# Mutating a nanobody against an acyl carrier protein

The target was an acyl carrier protein from Cystobacterineae: MADIVTEAVAEIRRIVREELEFEGAVEPSHDLLRDLQLDSLGLTVLAVGLENRFRVLLSEEDAQGVRTVEDLARLVAARVEAAKPDVGAHP

The starting nanobody, numbered sequentially rather than by an antibody scheme, was: QWQLVESGGGLVQAGGSLRLSCTASGRPSGIGVSGWYRQTAGNEREWVAFINIDGDTAYADSVKGRFTISRDNAKNTVYLQMNSLKPEDTAVYYCARRSFKRGRIFGTTYWGQGTPVTVSS

Backbone model:
């Protein structure tokens, strides 16, 4: 089964390329501001899309240390895990 | 501190137009992105259109070419012009503002109360 981080990377790629029409590659190591050149509008579209897709909240208090696509995907996964009613912690 | 108040919703026939307004009652701080979301019964709230302080806009695919977001900074008001309305556009429309502090990648979202729009076929 796909893990949440993998699903979040795929959704980030979809939003950035399709909804924001970014023409470049979107890779896990890419910096959200520098490589993807997201401004406040792009960040809003991305954040809202992820919140809706994964049923989580993303706030600036949570964003400390988030710079790359992978960093954001891991944050999403952590928020999904924190919201789950089961005990399914993943190693 | 400040509030967002929507107006302009109502009942309209398919193919018709409505203009929604969203007025902020104070002066929001920080870098802001204003926008509209909508929510149909039993579904999640989805984004519709956003506009930033420089006037750049983004639209959801389902509304591109039919909806236009704009703003009047003197009135602290954001507008959503909705043309060529379809029954699928029926929803409660929410105005929102996302405020960013410098160097941050997320913001805090402030919501309006919602204004119902019904598009009859």
């Amino acid at each position: 089964m796909a893990d949440i981080v993998t699903e979040a990377v795929a959704e980030i790629r979809r939003i950035v390329r399709e909804e924001l029409e970014f023409e470049g590659a979107v890779e896990p190591s890419h910096d959200l501001l520098r490589d993807l050149q997201l401004d406040s509008l792009g960040l809003t579209v991305l954040a809202v899309g992820l919140e809706n897709r994964f049923r989580v909240l993303l706030s600036e208090e949570d964003a400390q240390g988030v710079r790359t696509v992978e960093d954001l995907a891991r944050l999403v996964a952590a928020r999904v895990e924190a919201a789950k009613p089961d005990v399914g912690a993943h190693p | 501190q400040w509030q967002l108040v929507e107006s302009g919703g109502g009942l309209v026939q398919a193919g018709g137009s409505l203009r929604l307004s969203c007025t902020a009652s104070g002066r929001p701080s920080g870098i802001g992105v204003s926008g509209w979301y909508r929510q149909t019964a039993g579904n999640e709230r989805e984004w519709v259109a956003f506009i930033n302080i420089d006037g750049d806009t983004a639209y959801a695919d389902s509304v591109k070419g039919r909806f236009t977001i704009s703003r009047d900074n003197a009135k602290n008001t954001v507008y959503l012009q909705m043309n060529s309305l379809k029954p699928e556009d029926t929803a409660v429309y929410y105005c929102a503002r996302r405020s960013f502090k410098r160097g941050r990648i997320f913001g805090t979202t402030y919501w309006g109360q919602g204004t119902p729009v019904t598009v009859s076929s």

All structures and effects on binding came from a structure prediction model, so they are plausible estimates rather than measurements.

1. Mutating Phe100 to Pro in CDR3 was expected to give a weaker binder than the starting nanobody, which served as the first template (the best design so far). The phenylalanine ring had rested against target Ser40, whereas the mutant could not be placed reliably. Proline removed that ring and restricted the backbone, and either change could have unsettled the loop.

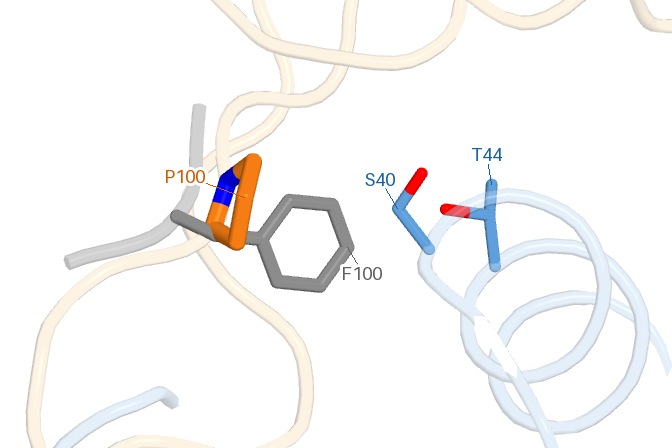
Phe100 to Pro near target Ser40 and Thr44, with the old side chain in gray, the new one in orange and target residues in blue. Throughout, dashed lines are the polar contacts of just the one model drawn; the text goes by what most predictions agree on, which may be fewer bonds.

2. With Phe50 to Arg in CDR2, the nanobody was expected to be a weaker binder. Phe50 had covered target Leu41, Thr44, Val45 and Val48, a largely nonpolar helical surface. The mutant had no dependable pose, perhaps because that surface offered nothing to compensate for burying a charge.

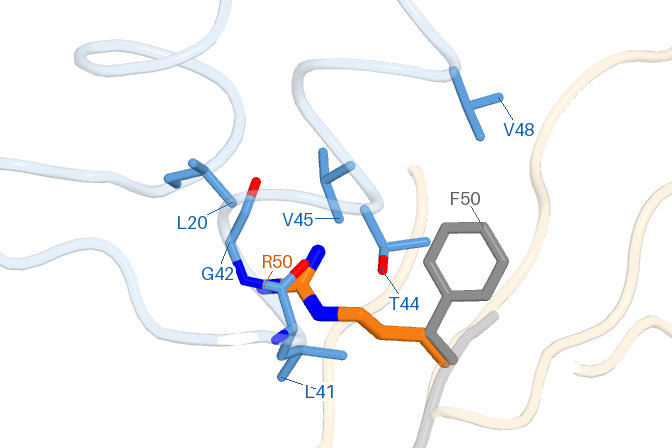
Phe50 to Arg, overlaid on the template's pose, with target Leu20, Leu41, Gly42, Thr44, Val45 and Val48.

3. Ile31 to Leu in CDR1 and Arg98 to Tyr in CDR3 together gave a weaker predicted binder. Ile31 had made no consistent contact, but Arg98 had lain against target Thr44 and formed a salt bridge with target Glu51. Tyrosine could not supply that charge, although the pose was uncertain and neither mutation was tested alone.

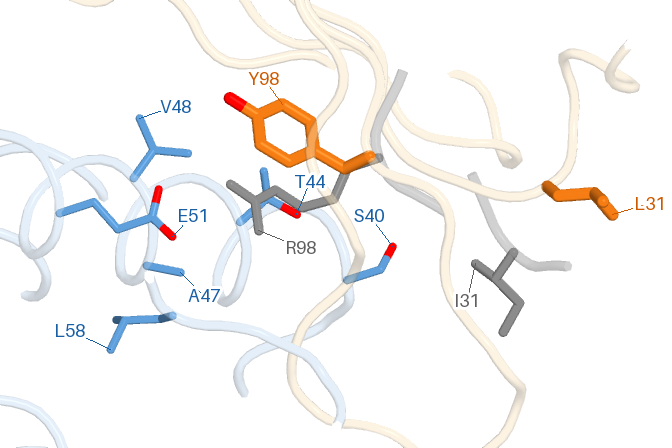
Arg98 to Tyr and Ile31 to Leu, with target residues including Thr44, Val48 and Glu51.

4. A design pairing Ile31 to Leu with Asn52 to Tyr in CDR2 was expected to bind more weakly. Of the two original residues, only Asn52 had steadily touched the target, at Leu41. A bulky ring may have fitted poorly there, but with two mutations and no trustworthy placement, the cause remained open.

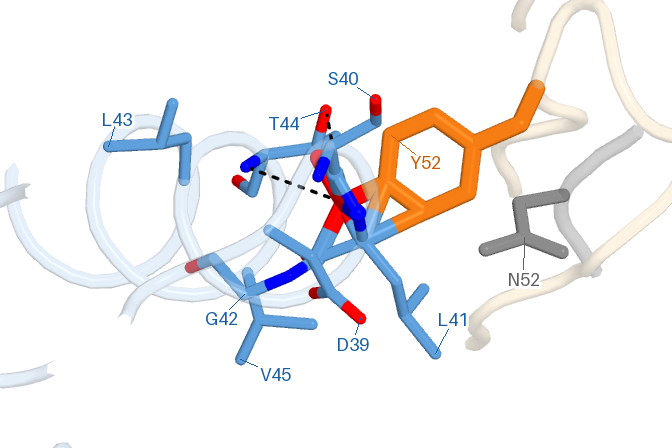
Asn52 to Tyr beside the target stretch from Asp39 to Val45.

5. Lys101 to Arg in CDR3 left predicted binding about the same, and the template was kept. Lysine had only grazed target Glu60, and arginine preserved the charge without finding a steady partner. Elsewhere, binder Arg98 lost its salt bridge to target Glu51 and binder Ile105 lost contact with target Leu33, at no evident net cost.

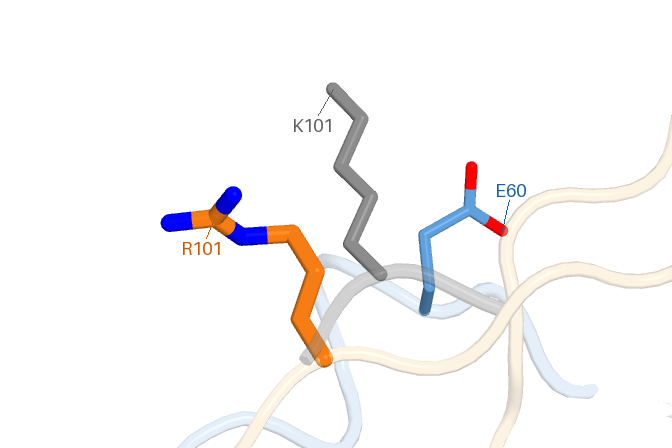
Lys101 to Arg near target Glu60.

6. The CDR2 mutation Thr57 to Tyr was expected to make neither a stronger nor a weaker binder, and it was not retained. Threonine had just brushed target Leu41, and tyrosine made no lasting contact. The position seemed too peripheral for a larger side chain to add useful packing.

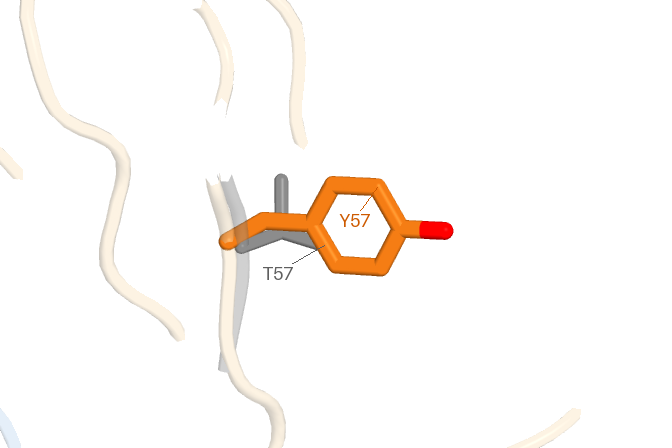
Thr57 to Tyr, with the template overlaid on the new pose and no target residue near enough to draw.

7. Changing Asp56 to Arg in CDR2 produced what was expected to be a stronger binder, which became the template. Aspartate had held a negative charge close to another, target Asp39. Arginine formed a salt bridge with that residue and also lay against target Leu41. Turning repulsion into attraction probably explained the gain, which came even though binder Arg98 lost its bridge to target Glu51.

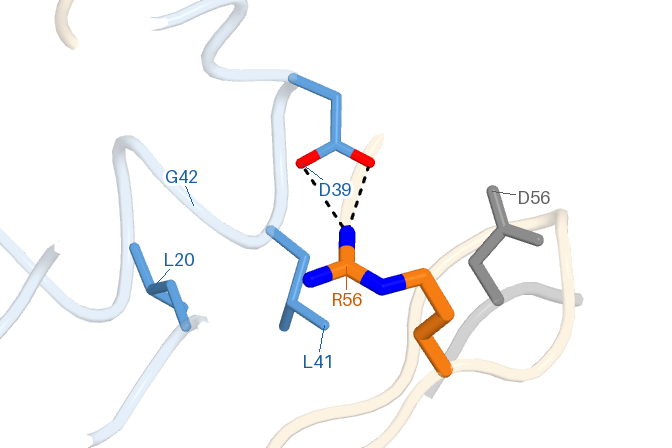
Asp56 to Arg with target Leu20, Asp39, Leu41 and Gly42.

8. Phe50 to Trp in CDR2 was expected to yield a weaker binder than the new template. Phenylalanine had fitted against target Leu41, Thr44 and Val48, and no reliable pose emerged with tryptophan. Aromatic character alone was evidently insufficient, suggesting that size and shape also mattered on this helix.

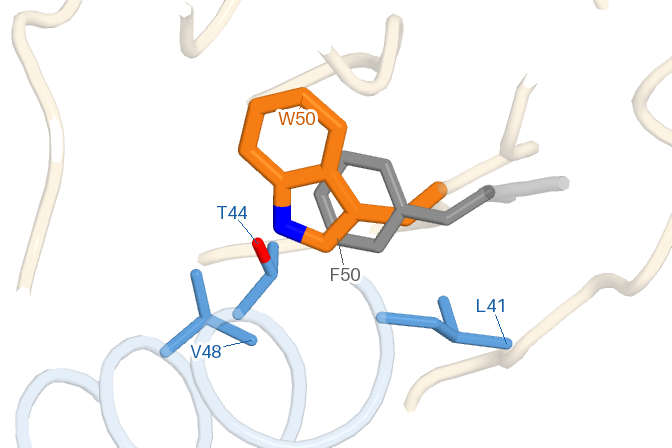
Phe50 to Trp with target Leu41, Thr44 and Val48.

9. Made alone, Asn52 to Tyr in CDR2 gave a weaker predicted binder. In the template, asparagine had hydrogen-bonded to target Asp39 and touched Leu41. Tyrosine gave up the hydrogen bond and met target Leu41 and Val45, and the nanobody shifted. Its framework gained contacts, but binder Val33, Trp47 and Phe50 parted from target Ser40, Val48 and Thr44, respectively. The large ring appeared to lever the binder out of a better arrangement.

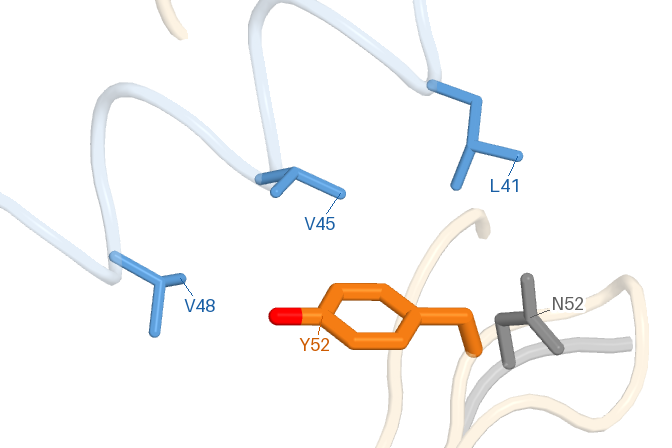
Asn52 to Tyr, with the template overlaid on the new pose, beside target Leu41, Val45 and Val48.

10. The design carrying Val33 to Glu in CDR1 was expected to be a far weaker binder. Valine had nestled against target Ser40, Leu41 and Thr44, and the mutant's position was left unresolved. Glutamate, longer and charged, would probably have had to shed water in a tight space with no positive partner.

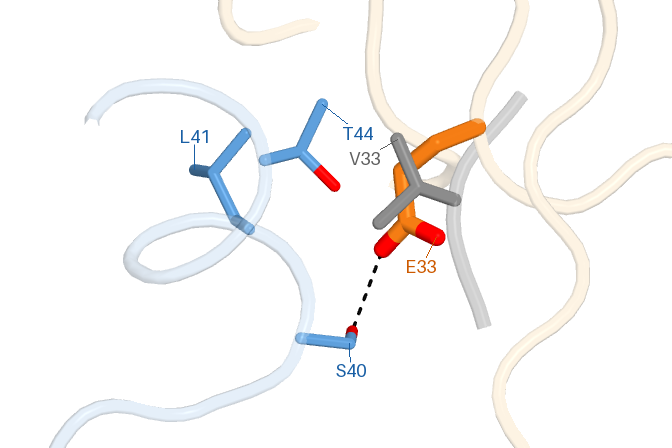
Val33 to Glu with target Ser40, Leu41 and Thr44.

11. Asn52 to Ser in CDR2, combined with Gly107 to Ala in CDR3, was expected to make a stronger binder, and both entered the template. Serine lacked asparagine's hydrogen bond to target Asp39 and only skimmed Leu41, while alanine, like glycine, scarcely reached target Glu60. Binder Arg98 gained a hydrogen bond to target Thr44, and binder Ile105 lost contact with target Ala63. These contacts did not clearly explain the gain. Serine may have eased crowding, or alanine may have stiffened the loop, but neither was tested separately.

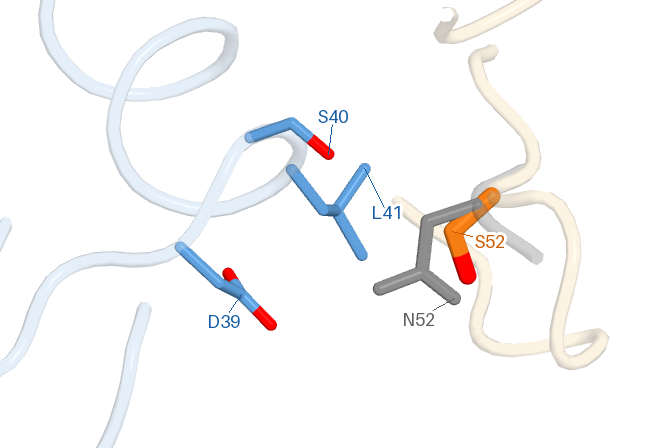
Asn52 to Ser with target Asp39, Ser40 and Leu41.

12. Reverting Arg56 to Asp in CDR2 was predicted to weaken binding. The salt bridge to target Asp39 and the contact with Leu41 vanished, and two negative charges were neighbors again. A new hydrogen bond from binder Thr108 to target Glu60 did not make up the difference. This supported the charge argument from design 7, and arginine stayed.

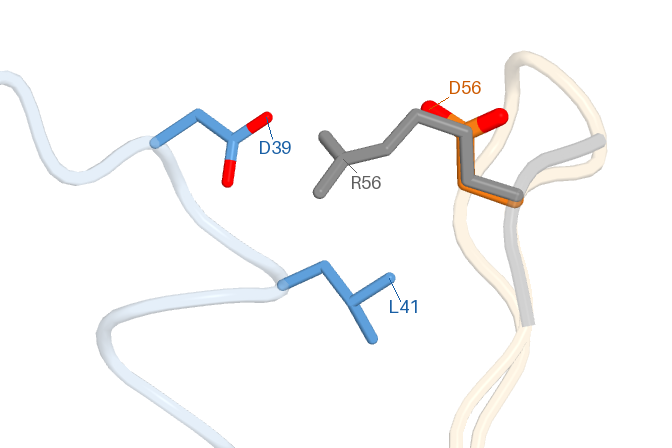
Arg56 to Asp with target Asp39 and Leu41.

13. A stronger binder was expected from Phe106 to Leu in CDR3, and this design became the template. Phenylalanine had contacted target Ala47, Leu58, Ser59, Ala63, Leu72 and Leu75. Leucine kept only Leu58, Ser59 and Ala63, while the neighboring binder Ile105 newly reached target Leu32. The smaller hydrophobic side chain may have let the loop settle more comfortably, with fit mattering more than reach.

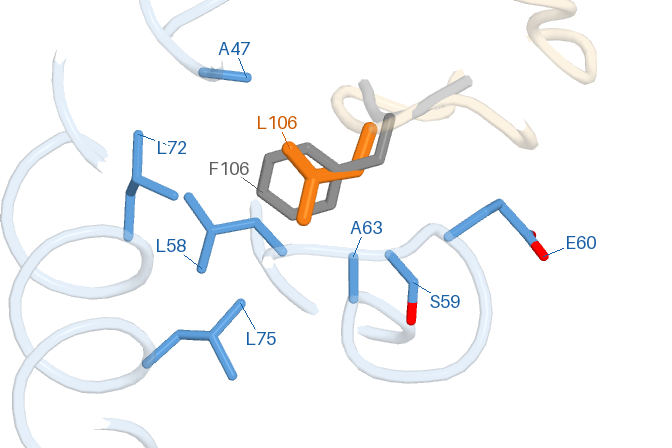
Phe106 to Leu among target Ala47, Leu58, Ser59, Glu60, Ala63, Leu72 and Leu75.

14. Introducing Phe50 to Lys in CDR2 along with Phe100 to Arg in CDR3 gave a much weaker predicted binder. Phe50 had covered target Thr44 and Val48, and Phe100 had met target Ser40 and Leu43. With both rings replaced, no convincing complex emerged. Positive charges probably suited these uncharged surfaces poorly, although each mutation's share was unknown.

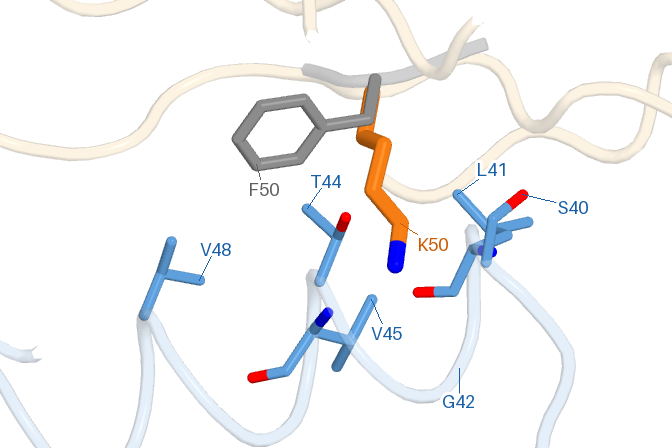
Phe50 to Lys, overlaid on the template's pose, with target residues including Leu41, Thr44 and Val48.

15. Ile105 to Leu in CDR3 was expected to produce a far weaker binder. Leucine retained isoleucine's contacts with target Leu32, Leu33, Leu43 and Val66 and added Arg67, so the contacts did not account for the loss. One possibility was that the site favored branching at the beta carbon, next to the backbone, whereas leucine branches one carbon farther out.

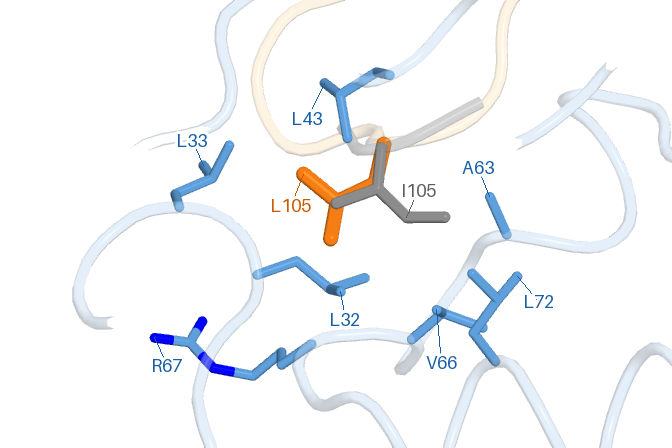
Ile105 to Leu with target residues including Leu32, Leu33, Leu43, Val66 and Arg67.

16. After mutation of Asp54 to Gly in CDR2, expected binding was essentially unchanged. Neither residue engaged the target consistently, which probably explained why removing the side chain and its charge mattered little. The template kept its aspartate.

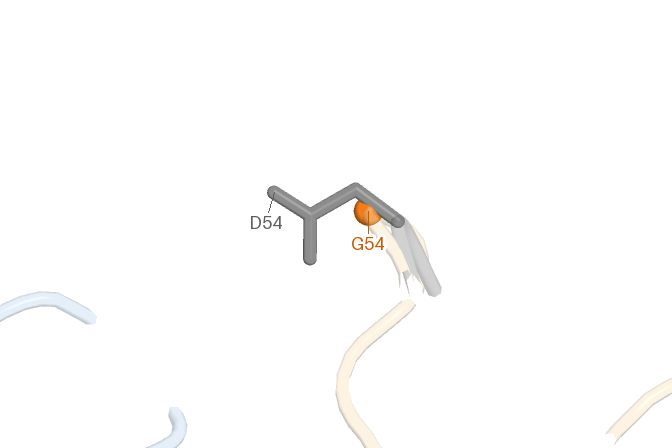
Asp54 to Gly, with no target residue close enough to show.

17. With Ile105 to Val in CDR3, the design was expected to be a stronger binder, and it replaced the template. Valine reached the same target residues, Leu32, Leu33, Leu43 and Val66, so the contacts alone gave no reason for the gain. It preserved beta branching with one carbon fewer. Together with design 15, this suggested that the hydrophobic patch preferred a compact, beta-branched side chain.

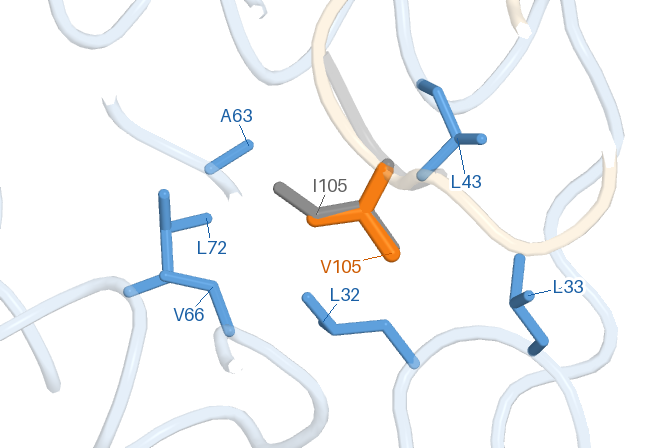
Ile105 to Val among target Leu32, Leu33, Leu43, Ala63, Val66 and Leu72.

18. Mutating Arg104 to Ala in CDR3 made a weaker predicted binder. Arginine had formed a salt bridge with target Glu60, while alanine made only glancing contact with target Leu43 and Glu60. Loss of the charge pair was the likely cause, and arginine was retained.

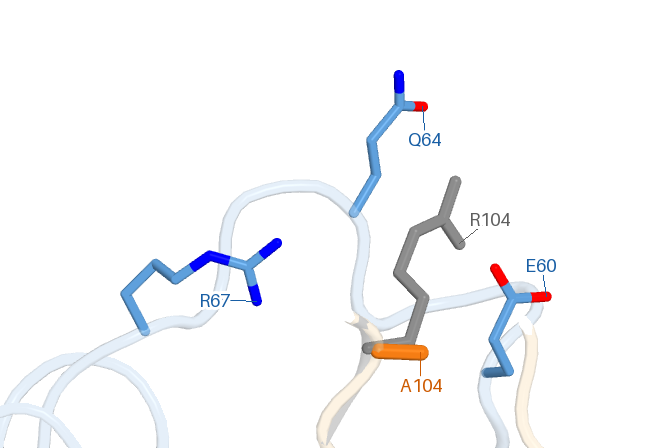
Arg104 to Ala with target Glu60, Gln64 and Arg67.

19. Phe50 to Leu in CDR2 was expected to give a weaker binder. Leucine still touched target Thr44 but met Val45 in place of Val48. Binder Glu44 lost its salt bridge to target Arg55, and binder Arg98 traded its hydrogen bond to target Thr44 for a bridge to Glu51. Since arginine and tryptophan had also fared worse, as had lysine in a double mutant, this surface seemed to favor a flat ring of phenylalanine's size.

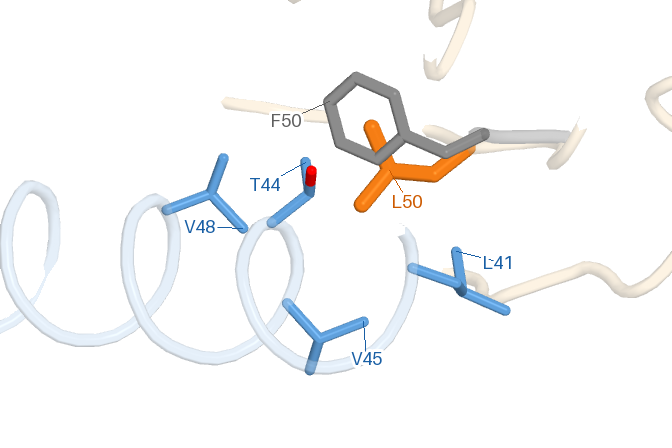
Phe50 to Leu with target Leu41, Thr44, Val45 and Val48.

The best design overall was design 17, which carried Asn52 to Ser, Asp56 to Arg, Ile105 to Val, Phe106 to Leu and Gly107 to Ala. Its interface was modelled with confidence, and it was expected to be a far stronger binder than the starting nanobody.

Its sequence was: QWQLVESGGGLVQAGGSLRLSCTASGRPSGIGVSGWYRQTAGNEREWVAFISIDGRTAYADSVKGRFTISRDNAKNTVYLQMNSLKPEDTAVYYCARRSFKRGRVLATTYWGQGTPVTVSS

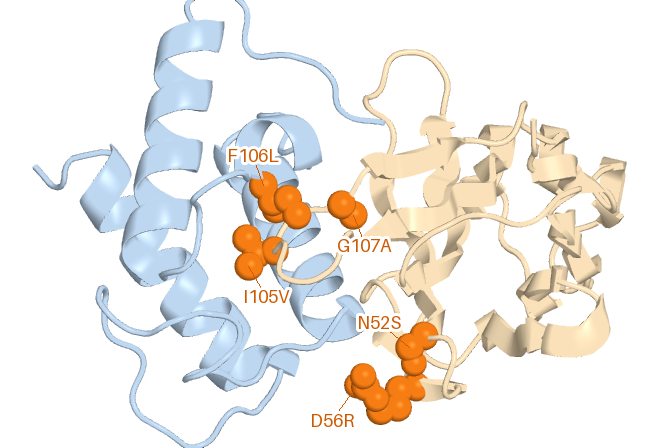
The final complex, with the target in pale blue, the binder in pale orange and the side chains that differ from the start as orange spheres.

The predictions favored a binder with closely fitted nonpolar side chains. Binder Val33, Trp47, Phe50 and Phe100 covered the target helix from Ser40 to Val48, and phenylalanine outperformed every alternative tried at position 50. In CDR3, compact Val105 suited the patch of target Leu32, Leu33, Leu43 and Val66, while Leu106 was preferred to phenylalanine against target Leu58, Ser59 and Ala63.

Around this core, the predictions favored complementary charges: binder Arg56 opposite target Asp39, and binder Arg104 opposite target Glu60. Binder Glu44 and Arg98 also engaged target Arg55 and Thr44, respectively, although their contributions were not isolated. The binder's small Ser52 and Ala107 were favored as a pair, and in the final model Ala107 shared a backbone hydrogen bond with target Glu60. The binder changes predicted to be worth avoiding were charges in the nonpolar core, an acid at 56, tyrosine at 52, proline at 100, loss of the arginine at 104 and leucine at 105. The mutations tried at 54, 57 and 101 made little predicted difference.